# A helical minibinder against a Sel1 repeat protein

A lone tryptophan sits near the C-terminal end of our target sequence, a Sel1 repeat protein from Aurantimonadaceae, or possibly one domain of it. Its indole offers both a broad nonpolar face and a hydrogen-bond donor.

Target: MARFELLDGDFGTALGLAAPIGETLFAMGLRYASGRDGETDLVSAHMYFNLADQMGAEEASVHRQDVAAMMTKTEIGRALRLAREWLARN

Starting binder: SEAQRREEAELIRQLARKLARKAGFDPKVQRELDELVDKAIERGMSPLEILSEVIRFVKEEARRQAQ

Backbone model:
Amino acid sequence: MARFELLDGDFGTALGLAAPIGETLFAMGLRYASGRDGETDLVSAHMYFNLADQMGAEEASVHRQDVAAMMTKTEIGRALRLAREWLARN
Amino acid sequence: SEAQRREEAELIRQLARKLARKAGFDPKVQRELDELVDKAIERGMSPLEILSEVIRFVKEEARRQAQ
Repeated sequence: MARFELLDGDFGTALGLAAPIGETLFAMGLRYASGRDGETDLVSAHMYFNLADQMGAEEASVHRQDVAAMMTKTEIGRALRLAREWLARN
Repeated sequence: SEAQRREEAELIRQLARKLARKAGFDPKVQRELDELVDKAIERGMSPLEILSEVIRFVKEEARRQAQ
């Protein structure tokens, strides 16, 4: 019951909606982890990878760990809080 | 950045369309969802706020169709 439950055992889970949501969250994490556009934001990247992993995008877990290795404990704490806050809202 | 915001908005727009297709929404409902996303972007909502609105819309419409 503690997992992200977008459509709490109802139509969303039966309709397979978690996977496309997870894929999109993962893509957003990759955008923030990139240094290519000059606006790397590791807190956002970590948060998005966390959410993606919770939606079943298993590859997001490795990427989350990779960005965490470049972050302070304070930054990781903030990323975790942002992910929890969004999950609580949904 | 402006480029980053545009790309995130496009990712969410693509997601919304994919969710509508997987949920089997008819074209009118799909257009309503497209308009919701467009308006949210125009209002300056963050990507996660827009995603929350999309999820809420899909949940409500799926519930309605289950009747």

Binder helix 3 meets that tryptophan, Trp86, with Leu48, Leu51, Ser52 and Ile55, then reaches target Phe11. Helix 1 covers the target from Tyr32 and Arg31 through Met28 to Pro20 and Leu17. Each trial mutates the incumbent, the best binder so far. All structures and binding effects here come from computation, not measurement.

## The leucines of helices 1 and 3

Should the binder carry S1Y+L15I+L19V, its predicted affinity falls sharply. Ile15 keeps the leucine's partners and Tyr1 gains a backbone hydrogen bond to target Asp37, but Val19 holds only target Leu17, letting go of Pro20 and Ile21. Shorter reach and the poorer helix propensity of β-branched residues may both contribute.

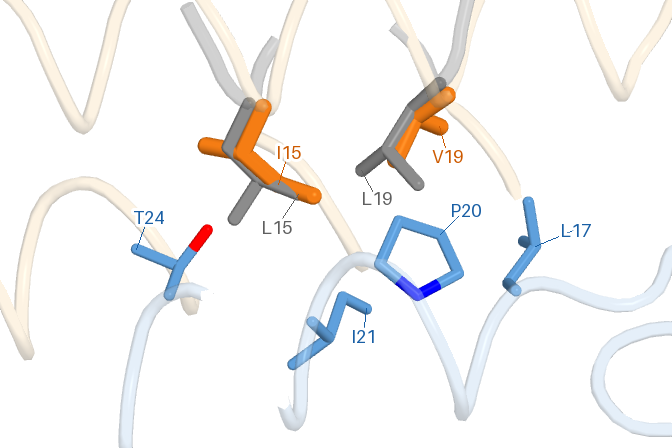
L15I+L19V by target Leu17, Pro20, Ile21 and Thr24, with old side chains gray, new ones orange and target residues blue. Dashes in these pictures mark polar contacts in a single prediction; a bond that most other predictions lack is treated as absent in the text.

Variant Q4I+L11N+L48A has much lower computed affinity than the incumbent. Ile4 adds contact with target Asp37, but polar Asn11 leaves target Met28. Ala48 keeps its backbone hydrogen bond while giving up packing against target Met47, Tyr48 and Trp86. Stripping two hydrophobic patches is the likely cost.

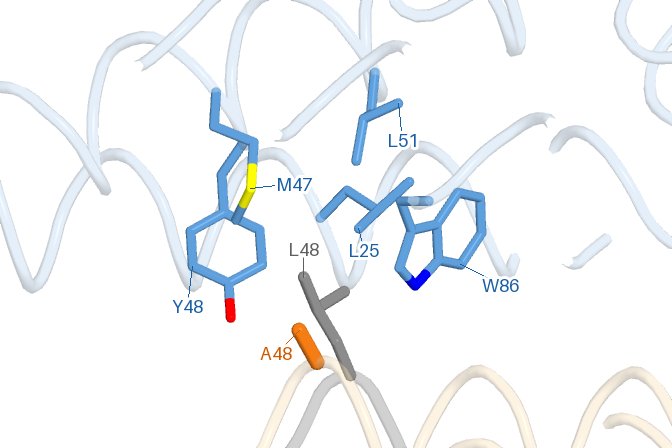
L48A among target Met47, Tyr48 and Trp86.

With L11I+L51E+A62R introduced, predicted affinity drops steeply. The binder cannot be placed reliably, so there are no new contacts to read. I suspect the charges: Glu51 replaces a leucine lying against target Leu25 and Trp86, and Arg62 an alanine against target Phe11.

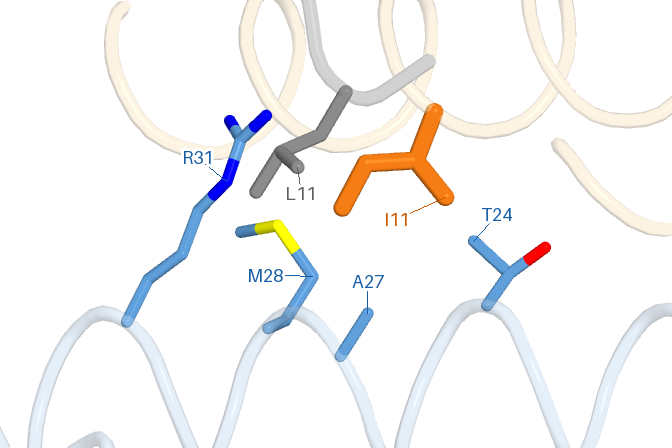
L11I near target Thr24, Ala27, Met28 and Arg31.

## Polar contacts and the Phe11 flank

Here I12E+K18L+E53Q is examined, and modelled binding is diminished. Glu12 brings a carboxylate to nonpolar target Met28, plausibly a poor match, while Leu18 forfeits the salt bridge to target Glu23. Position 53 makes no lasting contact either way.

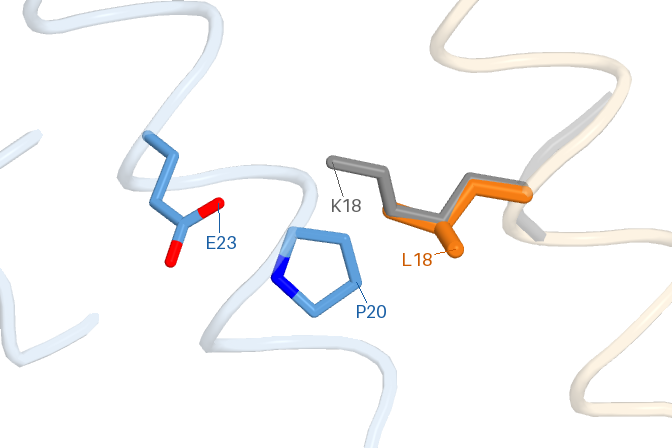
K18L beside target Pro20 and Glu23.

Should the binder carry Q4L+S52G+A62I, its predicted affinity rises. Ile62 spans target Phe11 and Leu15, where alanine reached only Phe11, and Leu4 shifts from target Tyr32 to Arg31. Gly52 surrenders hydrogen bonds to target Trp86 and Asn90, though binder Arg56 picks up the latter. Extra hydrophobic burial is a reasonable explanation, but no mutation is isolated. All three carry forward in the new incumbent.

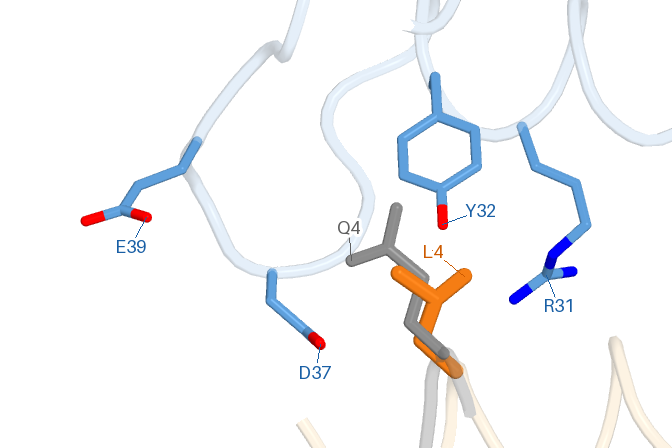
Q4L near target Arg31, Tyr32 and Asp37.

Variant L19F+K22N+R56H falls far below the incumbent in computed affinity. Phe19 finds no new partners beyond target Leu17 and Ile21. Asn22 loses the lysine's packing against target Leu17 and Pro20, probably for want of a long aliphatic stem, and the hydrogen bonds from positions 56 and 59 to target Asn90 disappear.

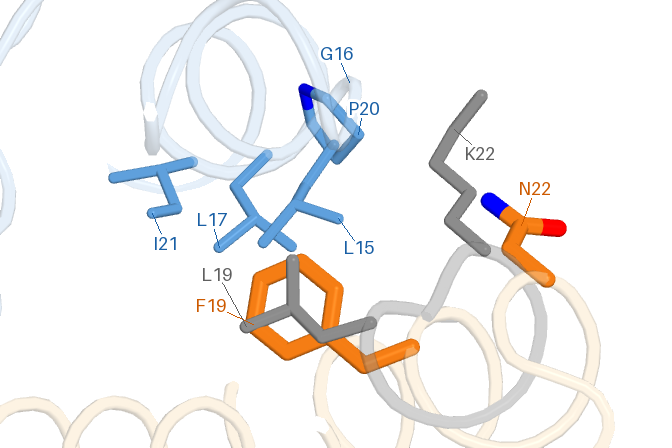
L19F+K22N by target Leu17, Pro20 and Ile21.

## Helix 3 along Trp86

With P47I+I55L+R63N introduced, predicted affinity holds about steady. Ile47 settles against target Met28, and Leu55 keeps target Ile21 and Trp86 while adding Leu7. Asn63 is free, and binder Lys59 loses its hydrogen bond to target Asn90. Gains and losses may cancel; the incumbent stays.

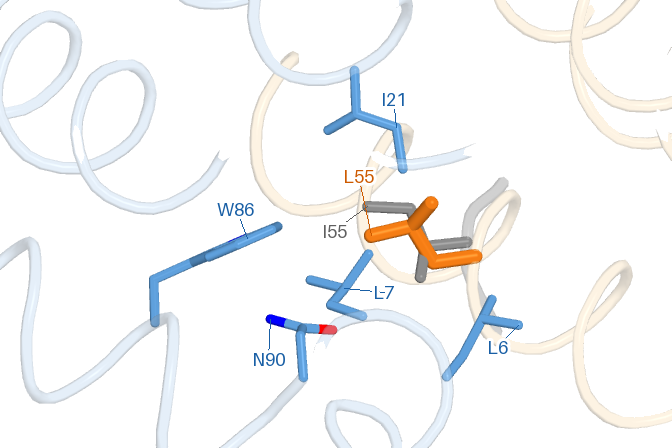
I55L among target Leu7, Ile21 and Trp86.

Next comes A3N+L51P+I62F, which greatly diminishes modelled binding. Proline within helix 3 removes a backbone amide hydrogen and probably distorts the segment facing target Trp86. Phe62 trades target Phe11 and Leu15 for Thr13, while Asn3 only grazes target Asp37.

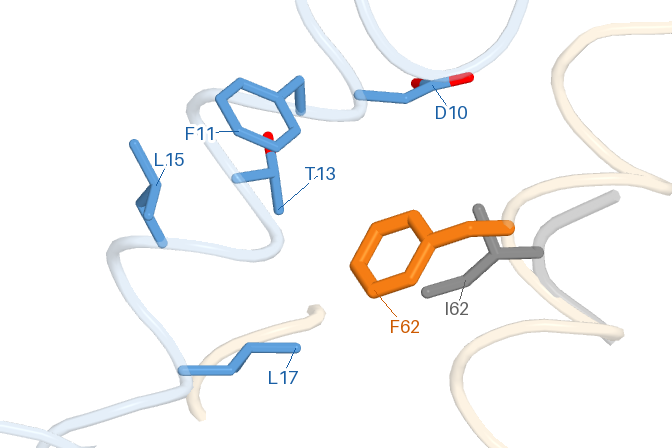
I62F near target Phe11, Thr13 and Leu15.

Should the binder carry E7Q+G52M+R63A, its expected affinity falls. Gln7 exchanges salt bridges to target Arg31 and Arg36 for hydrogen bonds to Arg31 and Asp37, and Ala63 makes no steady contact. Met52 lies against target Trp86, Arg89 and Asn90, but binder Arg56 and Lys59 both release that asparagine, perhaps displaced by the added bulk.

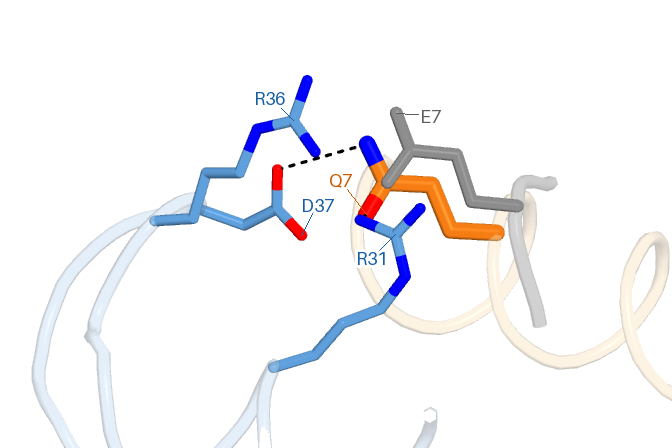
E7Q beside target Arg31, Arg36 and Asp37.

## The Leu17 and Pro20 patch

Variant K18F+K22N+R56L has lower computed affinity than the incumbent. Phe18 rests on target Pro20 as lysine did, and Leu56 cannot hydrogen-bond to target Asn90. Asn22 again gives up the packing on target Leu17 and Pro20, adding to the suspicion that it is too short.

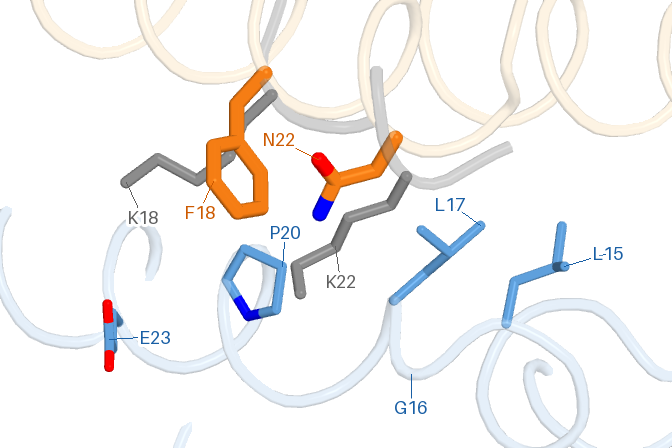
K18F+K22N by target Leu17, Pro20 and Glu23.

With L11V+K22W+R63Y introduced, predicted affinity falls. Trp22 covers the lysine's patch plus target Gly16, and Tyr63 has no steady partner. Val11 retains target Met28 but loses Ala27 and Arg31, which suggests that leucine's shape matters here, although the tryptophan could carry its own cost.

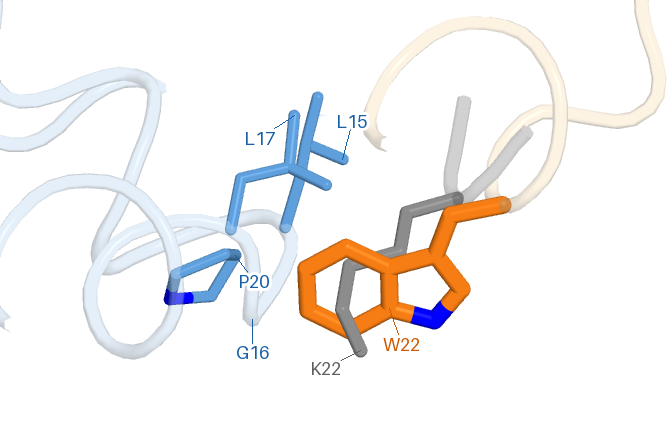
K22W over target Gly16, Leu17 and Pro20.

## The Arg31 edge and the Trp86 cluster

Here A3K+E7A+A9V is examined, and modelled binding is essentially unaffected. Ala7 still touches target Arg31 without the glutamate's salt bridges, Lys3 meets target Asp37, and Val9 stays out of the interface. Those bridges may be worth little, or be compensated. None of these mutations is kept.

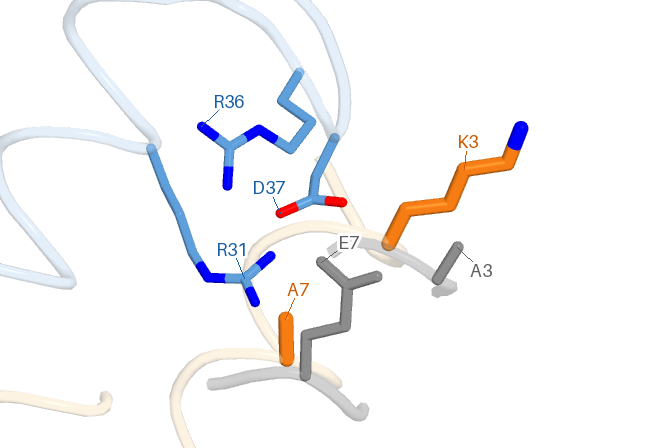
A3K+E7A near target Arg31, Arg36 and Asp37.

Should the binder carry K18L+L48I+K59L, its predicted affinity stays about level. Ile48 preserves the contacts with target Met47, Tyr48 and Trp86, and Leu18 remains on target Pro20. Leu59 swaps a hydrogen bond for packing against target Phe4 and Leu6, apparently an even trade. The incumbent is unchanged.

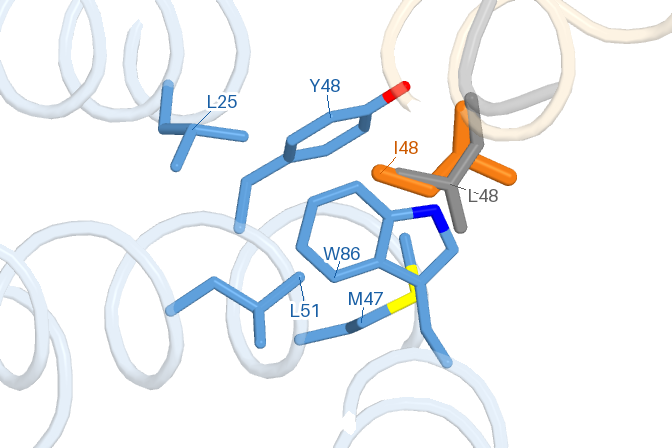
L48I among target Met47, Tyr48 and Trp86.

Variant E7A+L51V+R56K exceeds the incumbent in computed affinity. Val51 sits against target Trp86, which the incumbent's leucine only brushed. Binder Ser1 and Leu4 engage target Asp37, and binder Leu19 regains target Pro20. Ala7 gives up the salt bridges and Lys56 the hydrogen bond to target Asn90, so better seating seems to outweigh polar losses. Credit belongs to the set, which carries forward.

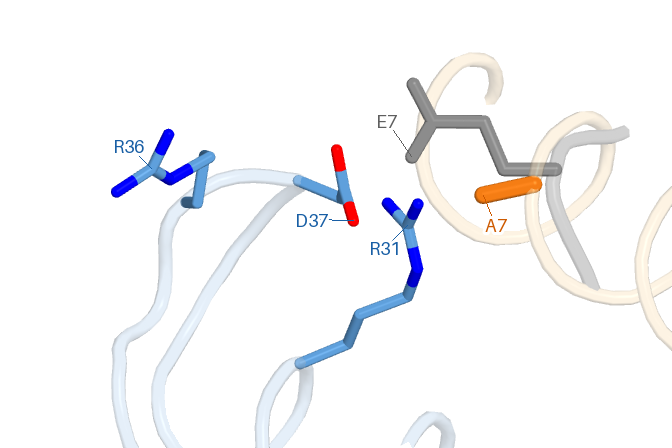
E7A beside target Arg31, Arg36 and Asp37.

## Around Tyr32 and Tyr48

With L4Q+A9V+K18E introduced, predicted affinity scarcely moves, and the incumbent stays. Gln4 contacts target Tyr32 and Asp37 just as leucine does, and Val9 remains uninvolved. Glu18 keeps target Pro20 but loses the bridge to Glu23, suggesting another dispensable ion pair.

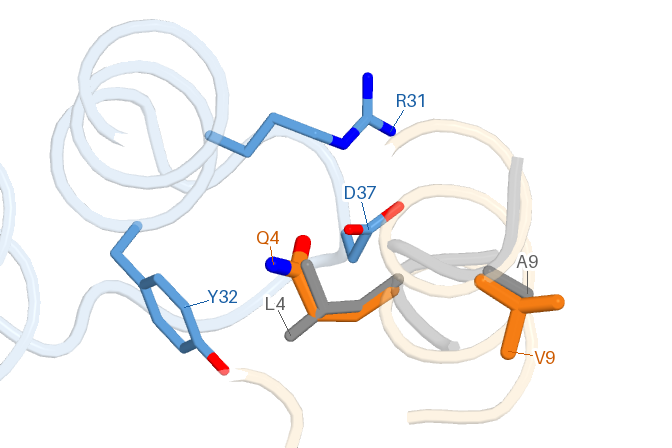
L4Q+A9V with target Arg31, Tyr32 and Asp37.

Next comes E8D+L48Y+K59L, which diminishes modelled binding. Asp8 adds a salt bridge to target Arg31, and the new tyrosine gains a backbone hydrogen bond but loses target Leu51. Leu59 releases target Asn90, while binder Ser1 and Leu4 lose their contacts. A shorter acid or a bulkier ring may be shifting the binder's seat.

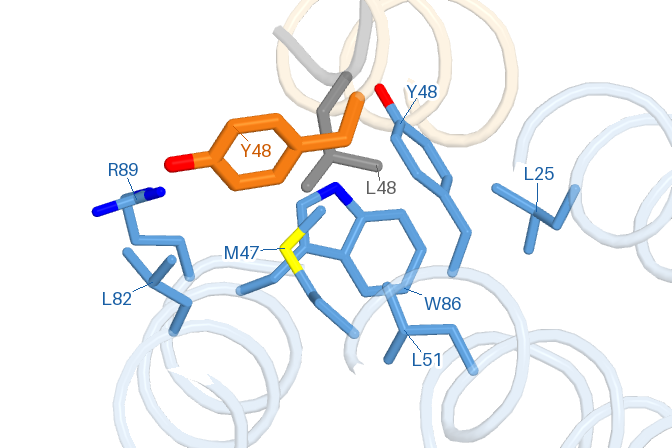
L48Y among target Met47, Tyr48, Leu51 and Trp86.

Should the binder carry S1Y+E8M+P47W, its expected affinity falls. Met8 touches target Met28, Arg31 and Tyr32 but loses the glutamate's hydrogen bond to that tyrosine. Tyr1 drops the bond to the target Asp37 backbone, and Trp47 only skims target Met28, where proline fitted. The larger side chains apparently fail to repay those losses.

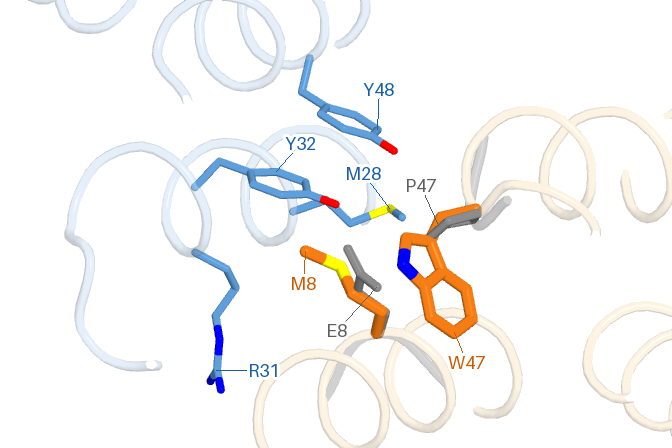
E8M+P47W near target Met28, Arg31, Tyr32 and Tyr48.

## The whole interface

The best design overall carries Q4L+E7A+L51V+S52G+R56K+A62I. It is predicted to bind better than the start, with a confidently modelled interface.

Final binder: SEALRRAEAELIRQLARKLARKAGFDPKVQRELDELVDKAIERGMSPLEIVGEVIKFVKEEIRRQAQ

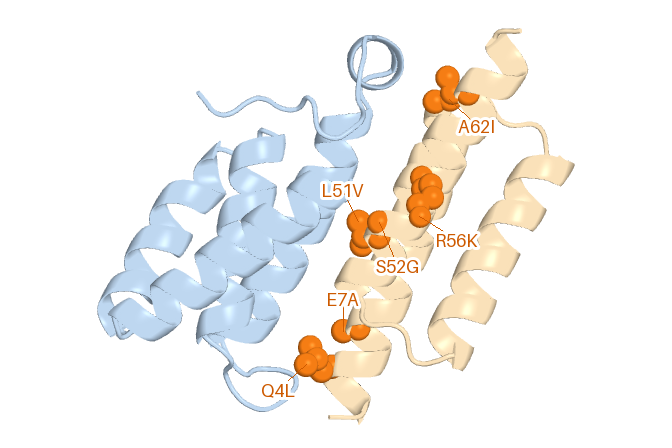
The final complex, with the target pale blue, the binder pale orange and side chains that differ from the start as orange spheres.

The predictions favor medium-sized aliphatic side chains on both contacting helices, though grouped mutations make each assignment an inference. On helix 1, that means Leu11 and Ile12 against target Met28, and Leu15 and Leu19 over target Pro20 and Ile21. Binder Lys22 adds its long stem, while Glu8 and Ser1 supply hydrogen bonds to target Tyr32 and Asp37. On helix 3, they favor leucine or isoleucine at 48 and 55 and valine at 51 around target Trp86, a small residue at 52, and isoleucine at 62 against target Phe11 and Leu15.

Salt bridges from binder positions 7 and 18 look optional. The predictions argue against shortening binder residues 11, 19, 22 or 48, putting charges against the hydrophobic patches, placing proline inside helix 3, or introducing large aromatic rings at 47, 48 or 62.